Engineer: Our target is the ferric uptake regulator of Lishizhenia, a Fur family transcriptional regulator. The site spans helices and neighboring loops, and the binder is a nanobody, numbered sequentially along its chain.

Target: MQHCCKFMDIFSKKNIRPTTFRKEIVSIFEAKDHAITTKEIEEALGKHDRITLYRTLKLFIENGVIHEITLPNEEKTYALCEEECADGEHQHEHLHFKCEVCERIYCIELPQAPQFDLKNFIVKSMEINLRGICDHCN

Starting binder: QVQLQESGGGLVQAGGSLRLSCAASAALSSFKYTGWYRQAPGKERAAAAAAFDNGRTHAADSVKGRFTISRDNAKNTVYLQMNSLKPEDTAVYYCAAYPAGTNLQDYWGQGTQVTVSS

Predicted complex (target, then binder):
Amino acid sequence: MQHCCKFMDIFSKKNIRPTTFRKEIVSIFEAKDHAITTKEIEEALGKHDRITLYRTLKLFIENGVIHEITLPNEEKTYALCEEECADGEHQHEHLHFKCEVCERIYCIELPQAPQFDLKNFIVKSMEINLRGICDHCN
Amino acid sequence: QVQLQESGGGLVQAGGSLRLSCAASAALSSFKYTGWYRQAPGKERAAAAAAFDNGRTHAADSVKGRFTISRDNAKNTVYLQMNSLKPEDTAVYYCAAYPAGTNLQDYWGQGTQVTVSS
Repeated sequence: MQHCCKFMDIFSKKNIRPTTFRKEIVSIFEAKDHAITTKEIEEALGKHDRITLYRTLKLFIENGVIHEITLPNEEKTYALCEEECADGEHQHEHLHFKCEVCERIYCIELPQAPQFDLKNFIVKSMEINLRGICDHCN
Repeated sequence: QVQLQESGGGLVQAGGSLRLSCAASAALSSFKYTGWYRQAPGKERAAAAAAFDNGRTHAADSVKGRFTISRDNAKNTVYLQMNSLKPEDTAVYYCAAYPAGTNLQDYWGQGTQVTVSS
């Protein structure tokens, strides 16, 4: 029987030893519905140790807690990674959407990845980046 | 094992206020983190507000300025003051806590329903 545990600690799921600082960083991401910059994380933290922040972000990227979003001519942003269900049958693709009005970058889940008929090509990865006007600004 | 029990939910008209309470079976000083999450019908759980033992709080953008998390250590109770309520705030609200020390398990309450009518 498949169970997606909505209340399971992300650190247990990603096999990361929790600390108060690591929980706070996750909470900052959980409070946002869009990708955020290192500057935005620092503003939410206030006083903090920059070396510890850098190491935490690196740890989170390496262990799949957050992912880095790099769009052409844009500052790097970060967002929480999607939670996967235990049976692995719920494969979700997502795209990155830059709103040209509010300048926020969203991770939007697609129920189904776009499909292409590429004869004799093997697609190993796909990145989908869009620009336009988000639902809050339209 | 720590137990968390939410209360204070109910039906309220848009523009109204509610205060949710979360009573803990252990001293609040034993938690590094306390927070409120919510799950609307057909949606995934989302963070509403969090409070850390360093005094810092965070609130989701959708509730910033309207919801305030606070703690009363003498009563071992965490509060969520919800003002200017909107129909989209309708959800089951859950209290969560993260203990100090080597016990790395999050604790969750059973949830309390908040319904905001237009």

Analyst: All structures and binding effects here are model predictions, not experimental findings.

Engineer: Is A50P+R56L, in CDR2, beneficial, detrimental or neutral?

Analyst: A50 grazes target S27. R56 forms a salt bridge with target E24, packs against E24 and L45, and hydrogen-bonds to the backbone of L45 and K47. The mutant is predicted to be detrimental, with no reliable pose. Leucine cannot make arginine's polar contacts, and proline may distort the backbone, so either could be responsible.

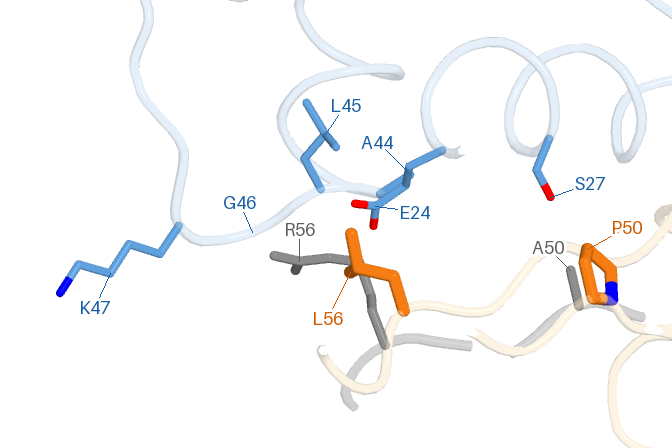
A50P+R56L overlaid on the earlier pose, with old side chains gray, new ones orange, and target residues including E24, S27 and L45 blue. In every panel, a dashed line is a polar contact in that particular model; the text follows the consensus of the predictions, so the two can differ.

Engineer: Does F52L gain or lose affinity?

Analyst: F52, in CDR2, lies against target K23, E24 and S27. The mutant is predicted to lose affinity and cannot be placed confidently. Leucine probably covers this helical surface less well than a flat ring.

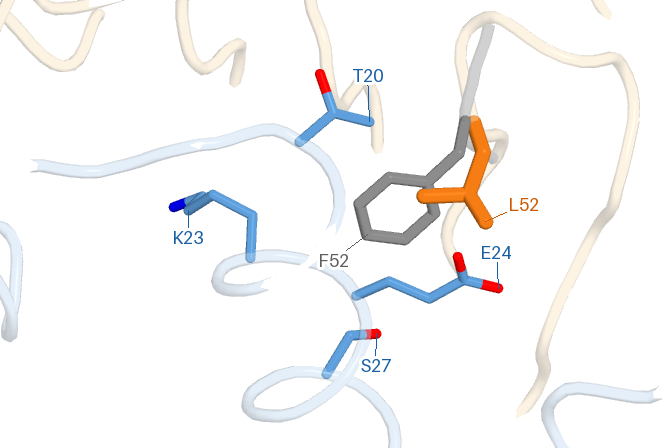
F52L overlaid on the earlier pose beside target K23, E24 and S27.

Engineer: Does F52Y hurt or help?

Analyst: It alters the same ring over target K23, E24 and S27, and it hurts predicted binding. No dependable pose emerges. Tyrosine adds only a hydroxyl, which may lack room or a hydrogen-bond partner.

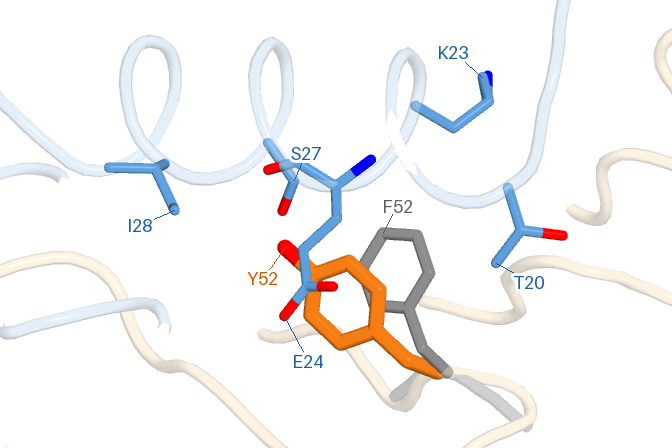
F52Y on the earlier pose, near target K23, E24, S27 and I28.

Engineer: Does F52Y+R56K cost us anything?

Analyst: Both original residues touch target E24, and R56 also reaches the target backbone. Yes, predicted binding falls, and the pose is uncertain. Lysine keeps the charge but lacks arginine's branched hydrogen-bonding group. However, F52Y loses by itself, so lysine's share is unknown.

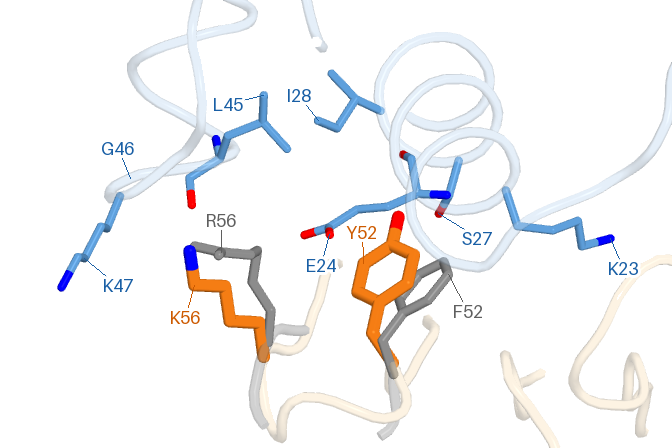
F52Y+R56K superimposed on the earlier pose near target E24, L45 and K47.

Engineer: How would you label Y33F+A100G?

Analyst: Y33 in CDR1 rests on target K23, while A100 in CDR3 has no lasting contact. Detrimental, by prediction, with no settled pose. Losing the hydroxyl or loosening CDR3 could matter, but this pair does not separate them.

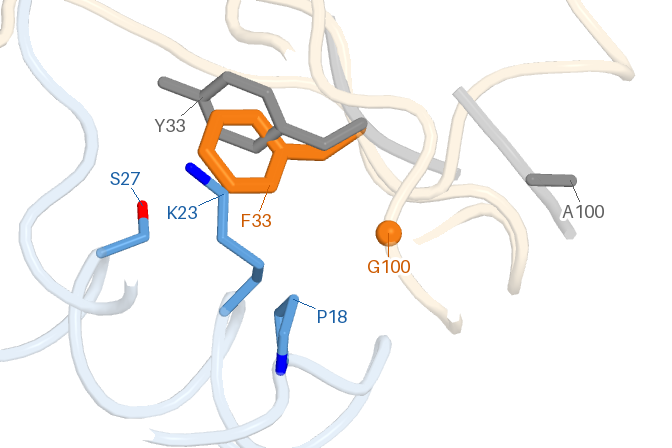
Y33F+A100G on the earlier pose, with target P18, K23 and S27.

Engineer: Which way does affinity move with R56L+Y98I?

Analyst: R56 holds target E24 and the nearby backbone, and Y98 in CDR3 lies against target P18 and K23. Predicted affinity drops, and placement is unresolved. Two aliphatic side chains replace a charged group and a ring, plausibly sacrificing both polar bonds and packing.

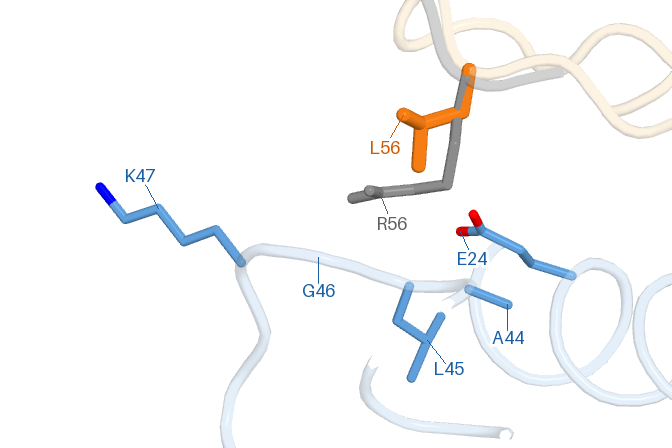
R56L overlaid on the earlier pose near target E24, L45 and K47.

Engineer: Does K32H+F52Q+A59M help or hurt?

Analyst: Binder K32 and A59 only brush target T20 and A31, respectively, while F52 covers target K23, E24 and S27. It is predicted to hurt, without a trustworthy pose. Losing the ring is a reasonable suspect, given the other F52 mutants. The starting design remains the current lead.

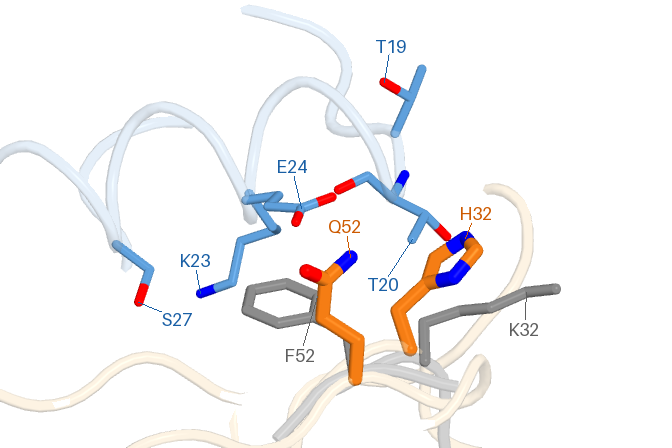
K32H+F52Q on the earlier pose, beside target T20, K23, E24 and S27.

Engineer: Is there a cost to N103P?

Analyst: N103, in CDR3, has no persistent target contact. No, predicted binding improves, and this becomes the current lead. Proline makes no steady contact in this model either, so contacts do not explain the gain. It may restrict the loop to a useful shape.

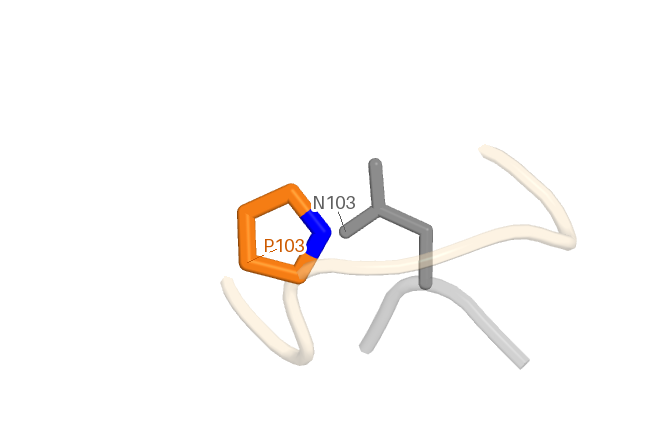
N103P, with no target residue close enough to be drawn.

Engineer: With N103P carried forward, which label fits P99L+A100G?

Analyst: Neither CDR3 residue consistently touches the target. The prediction is beneficial, and both changes join the current lead. The new residues make no stable contacts, while binder Y98 leaves target P18 and binder D106 loses its salt bridge to target K23. Those losses do not explain an improvement; a more flexible loop might settle differently.

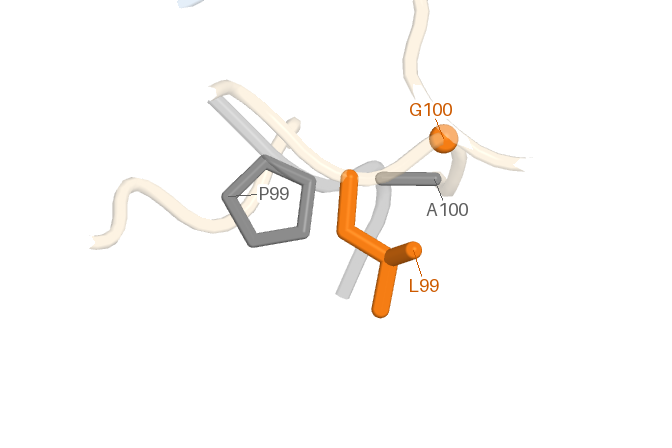
P99L+A100G, with no target residue near enough to show.

Engineer: Does Y33F+N54V+L104P gain or lose affinity?

Analyst: In the current lead, Y33 rests on target K23 and N54 in CDR2 grazes target E24. L104 in CDR3 packs against target P18 and T19, with a backbone hydrogen bond to P18. The mutant loses predicted affinity. F33 just brushes target S27, V54 has no steady partner, and binder Y37 stops packing against target E30. P104 still touches P18 but lacks the backbone bond, possibly because proline has no amide hydrogen.

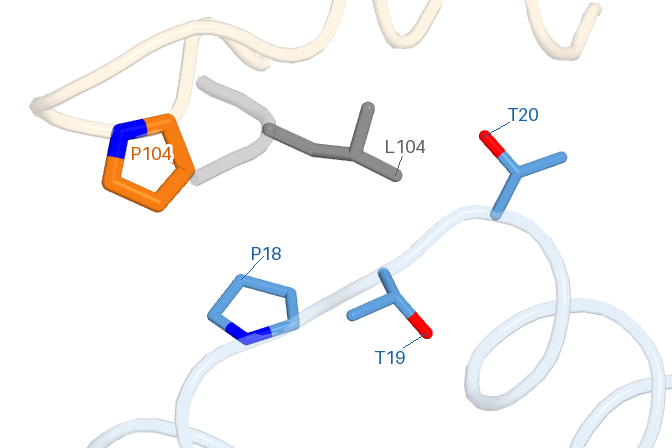
L104P beside target P18, T19 and T20.

Engineer: Does Y98D+P103V hurt or help?

Analyst: Y98 now hydrogen-bonds to target D9 and packs against D9 and K23, while P103 now rests on target P18. The pair hurts modelled binding. The pose shifts, D98 forms a salt bridge with K23, and V103 scarcely reaches P18. The new charge pair apparently cannot repay the lost packing, and aspartate may be unwelcome near D9.

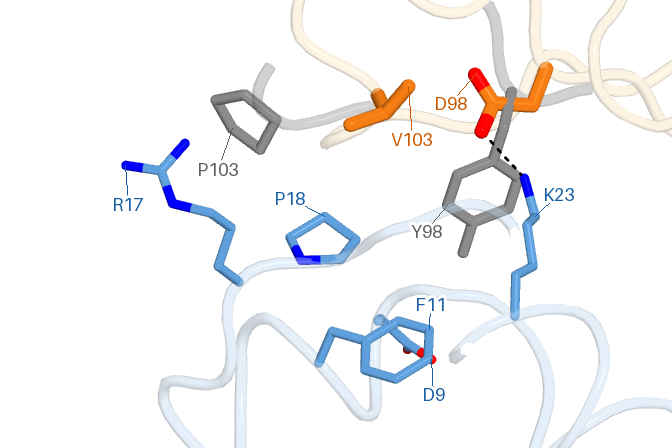
Y98D+P103V with target D9, P18 and K23.

Engineer: Does R56D+Y98F+L104F cost any binding?

Analyst: R56 engages target E24 and L45, Y98 target D9 and K23, and L104 target P18 and T19. Yes, the predicted loss is large, with no reliable pose. Aspartate could repel E24, F98 lacks the hydroxyl for bonding to D9, and F104 may crowd its neighbors. Their separate effects are unknown.

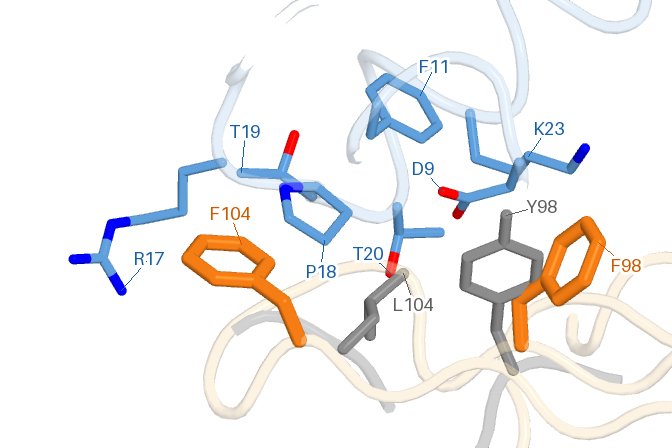
Y98F+L104F overlaid on the earlier pose near target D9, P18, T19 and K23.

Engineer: On the current lead, is F52Y beneficial, detrimental or neutral?

Analyst: Here F52 contacts target T20, K23, E24 and S27. The change is predicted to be strongly detrimental, leaving the pose unresolved. The hydroxyl seems poorly accommodated with either version of CDR3.

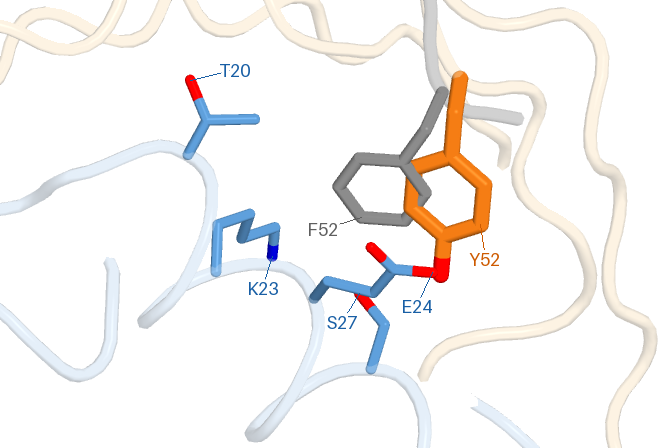
F52Y on the earlier pose, with target T20, K23, E24 and S27.

Engineer: What happens to affinity with L28I+K32H+H58Y?

Analyst: In CDR1, L28 has no steady contact and K32 lies against target T20. H58 in CDR2 hydrogen-bonds to target E24 and packs against E24, I28 and A44. Predicted affinity rises, and all three changes enter the current lead.

H32 keeps the T20 packing and adds a hydrogen bond. Y58 retains the contacts with target E24 and I28 but not A44, while the binder's own I28 finds no lasting partner. The added bond or tyrosine's larger ring may contribute, though neither is isolated.

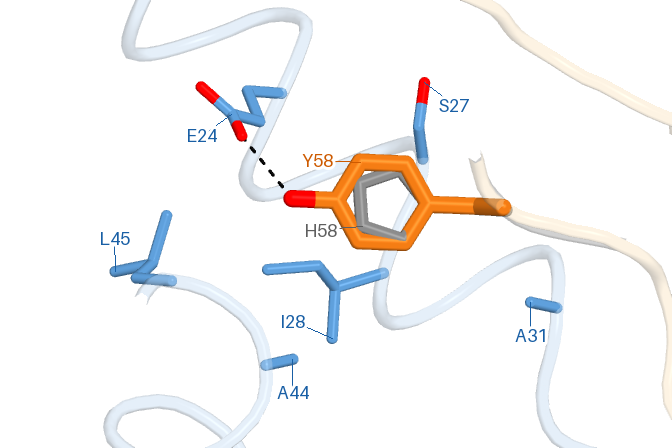
H58Y near target E24, I28 and A44.

Engineer: Does A59R+Y98T+P103M help or hurt?

Analyst: A59 brushes target A31, Y98 bonds to target D9 and leans on K23, and P103 meets target P18. It hurts predicted binding greatly. R59 still only grazes A31, T98 keeps K23 but loses D9, and M103 hardly touches P18. Hydrogen bonds from binder H32 to target T20 and binder Y37 to target K23 also disappear. Replacing Y98 and P103 together again seems to disturb the fit.

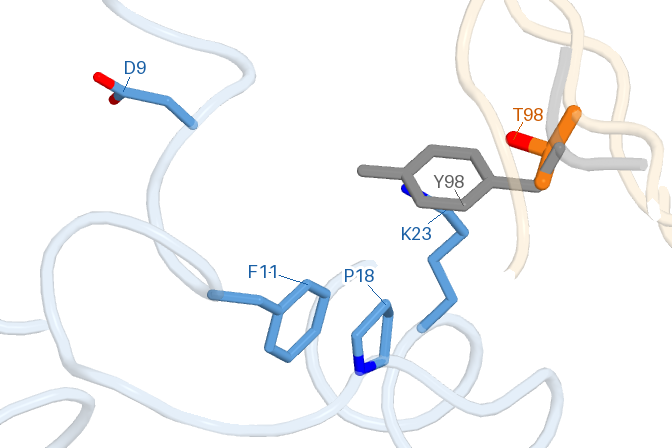
Y98T among target D9, F11, P18 and K23.

Engineer: Do we pay anything for R56A?

Analyst: R56 pairs with target E24, packs against target L45 and bonds to its backbone. Yes, a large loss is predicted, with no confident placement. This single change isolates arginine's importance, probably because alanine has neither the charge nor the reach to link those residues.

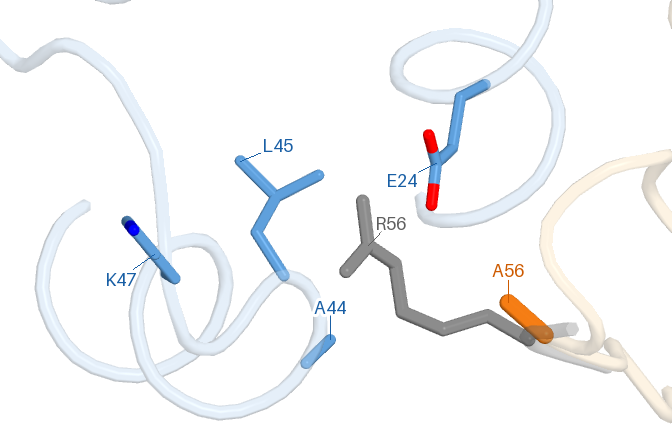
R56A overlaid on the earlier pose near target E24 and L45.

Engineer: What label does N54Q+Y58H get?

Analyst: N54 and Y58 both hydrogen-bond to target E24, and Y58 packs against E24 and target I28. Strongly detrimental, in the prediction. Q54 loses its contact, while H58 keeps the E24 bond and packs against target I28 and A44. Binder Y33 and Y37 lose their contacts with target K23, and Y98 its bond to target D9. Glutamine may be too long, although restoring histidine could also contribute.

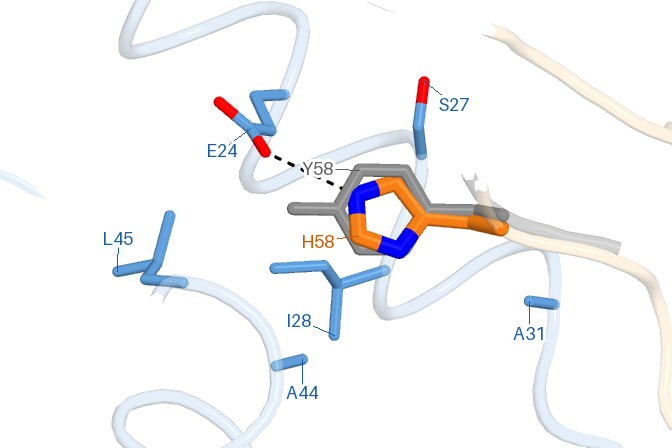
Y58H beside target E24, I28 and A44.

Engineer: Does N54V alone gain or lose affinity?

Analyst: N54 hydrogen-bonds to target E24. Predicted affinity falls sharply, and no dependable pose emerges. Valine's side chain cannot make that bond. Together with the glutamine mutant, this suggests the position needs both polarity and a short reach.

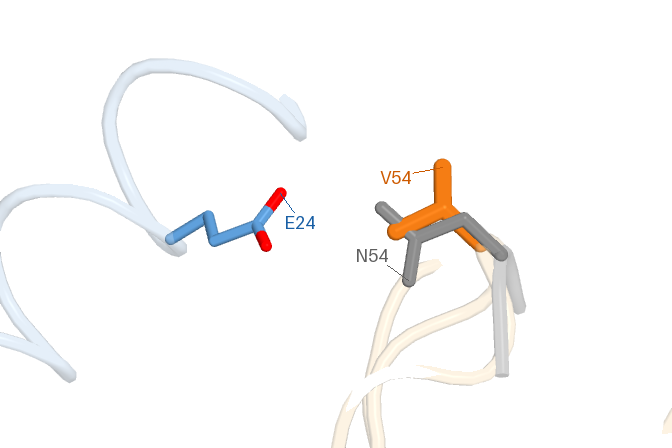
N54V on the earlier pose, next to target E24.

Engineer: Which design comes out best overall?

Analyst: The one carrying L28I+K32H+H58Y+P99L+A100G+N103P. It is predicted to bind far better than the start, with moderate confidence in its interface.

Final binder: QVQLQESGGGLVQAGGSLRLSCAASAAISSFHYTGWYRQAPGKERAAAAAAFDNGRTYAADSVKGRFTISRDNAKNTVYLQMNSLKPEDTAVYYCAAYLGGTPLQDYWGQGTQVTVSS

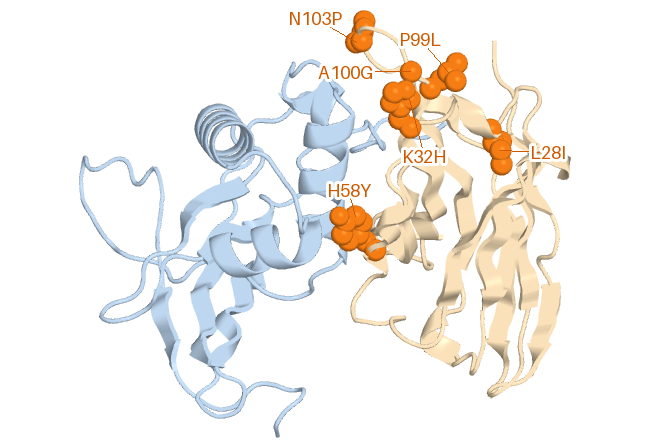
The final complex, with the target pale blue, the binder pale orange, and side chains that differ from the start as orange spheres.

Engineer: What does this target want from a binder?

Analyst: The predictions favor a CDR2 that surrounds target E24: an unsubstituted ring at F52, a short amide at N54, a long cation at R56 and a hydrogen-bonding aromatic at Y58. Single changes support the first three.

They also favor proline at binder position 103, beside target P18. With less direct evidence, they favor L99 with G100, H32 bonding to target T20, Y98 spanning target D9 and K23, and L104 against target P18 and T19. The framework contributes too, though its alternatives are untested: Y37 bonds to target K23 and E30, R45 and W108 rest on target F7, and D61 pairs with target K32.

They disfavor a hydroxyl or leucine at binder position 52, valine at 54, shortening R56, and replacing Y98 and P103 together. Nor is an extra salt bridge sufficient: the one from binder D106 to target K23 returns in several mutants with weaker predicted binding, each of which gives up other contacts.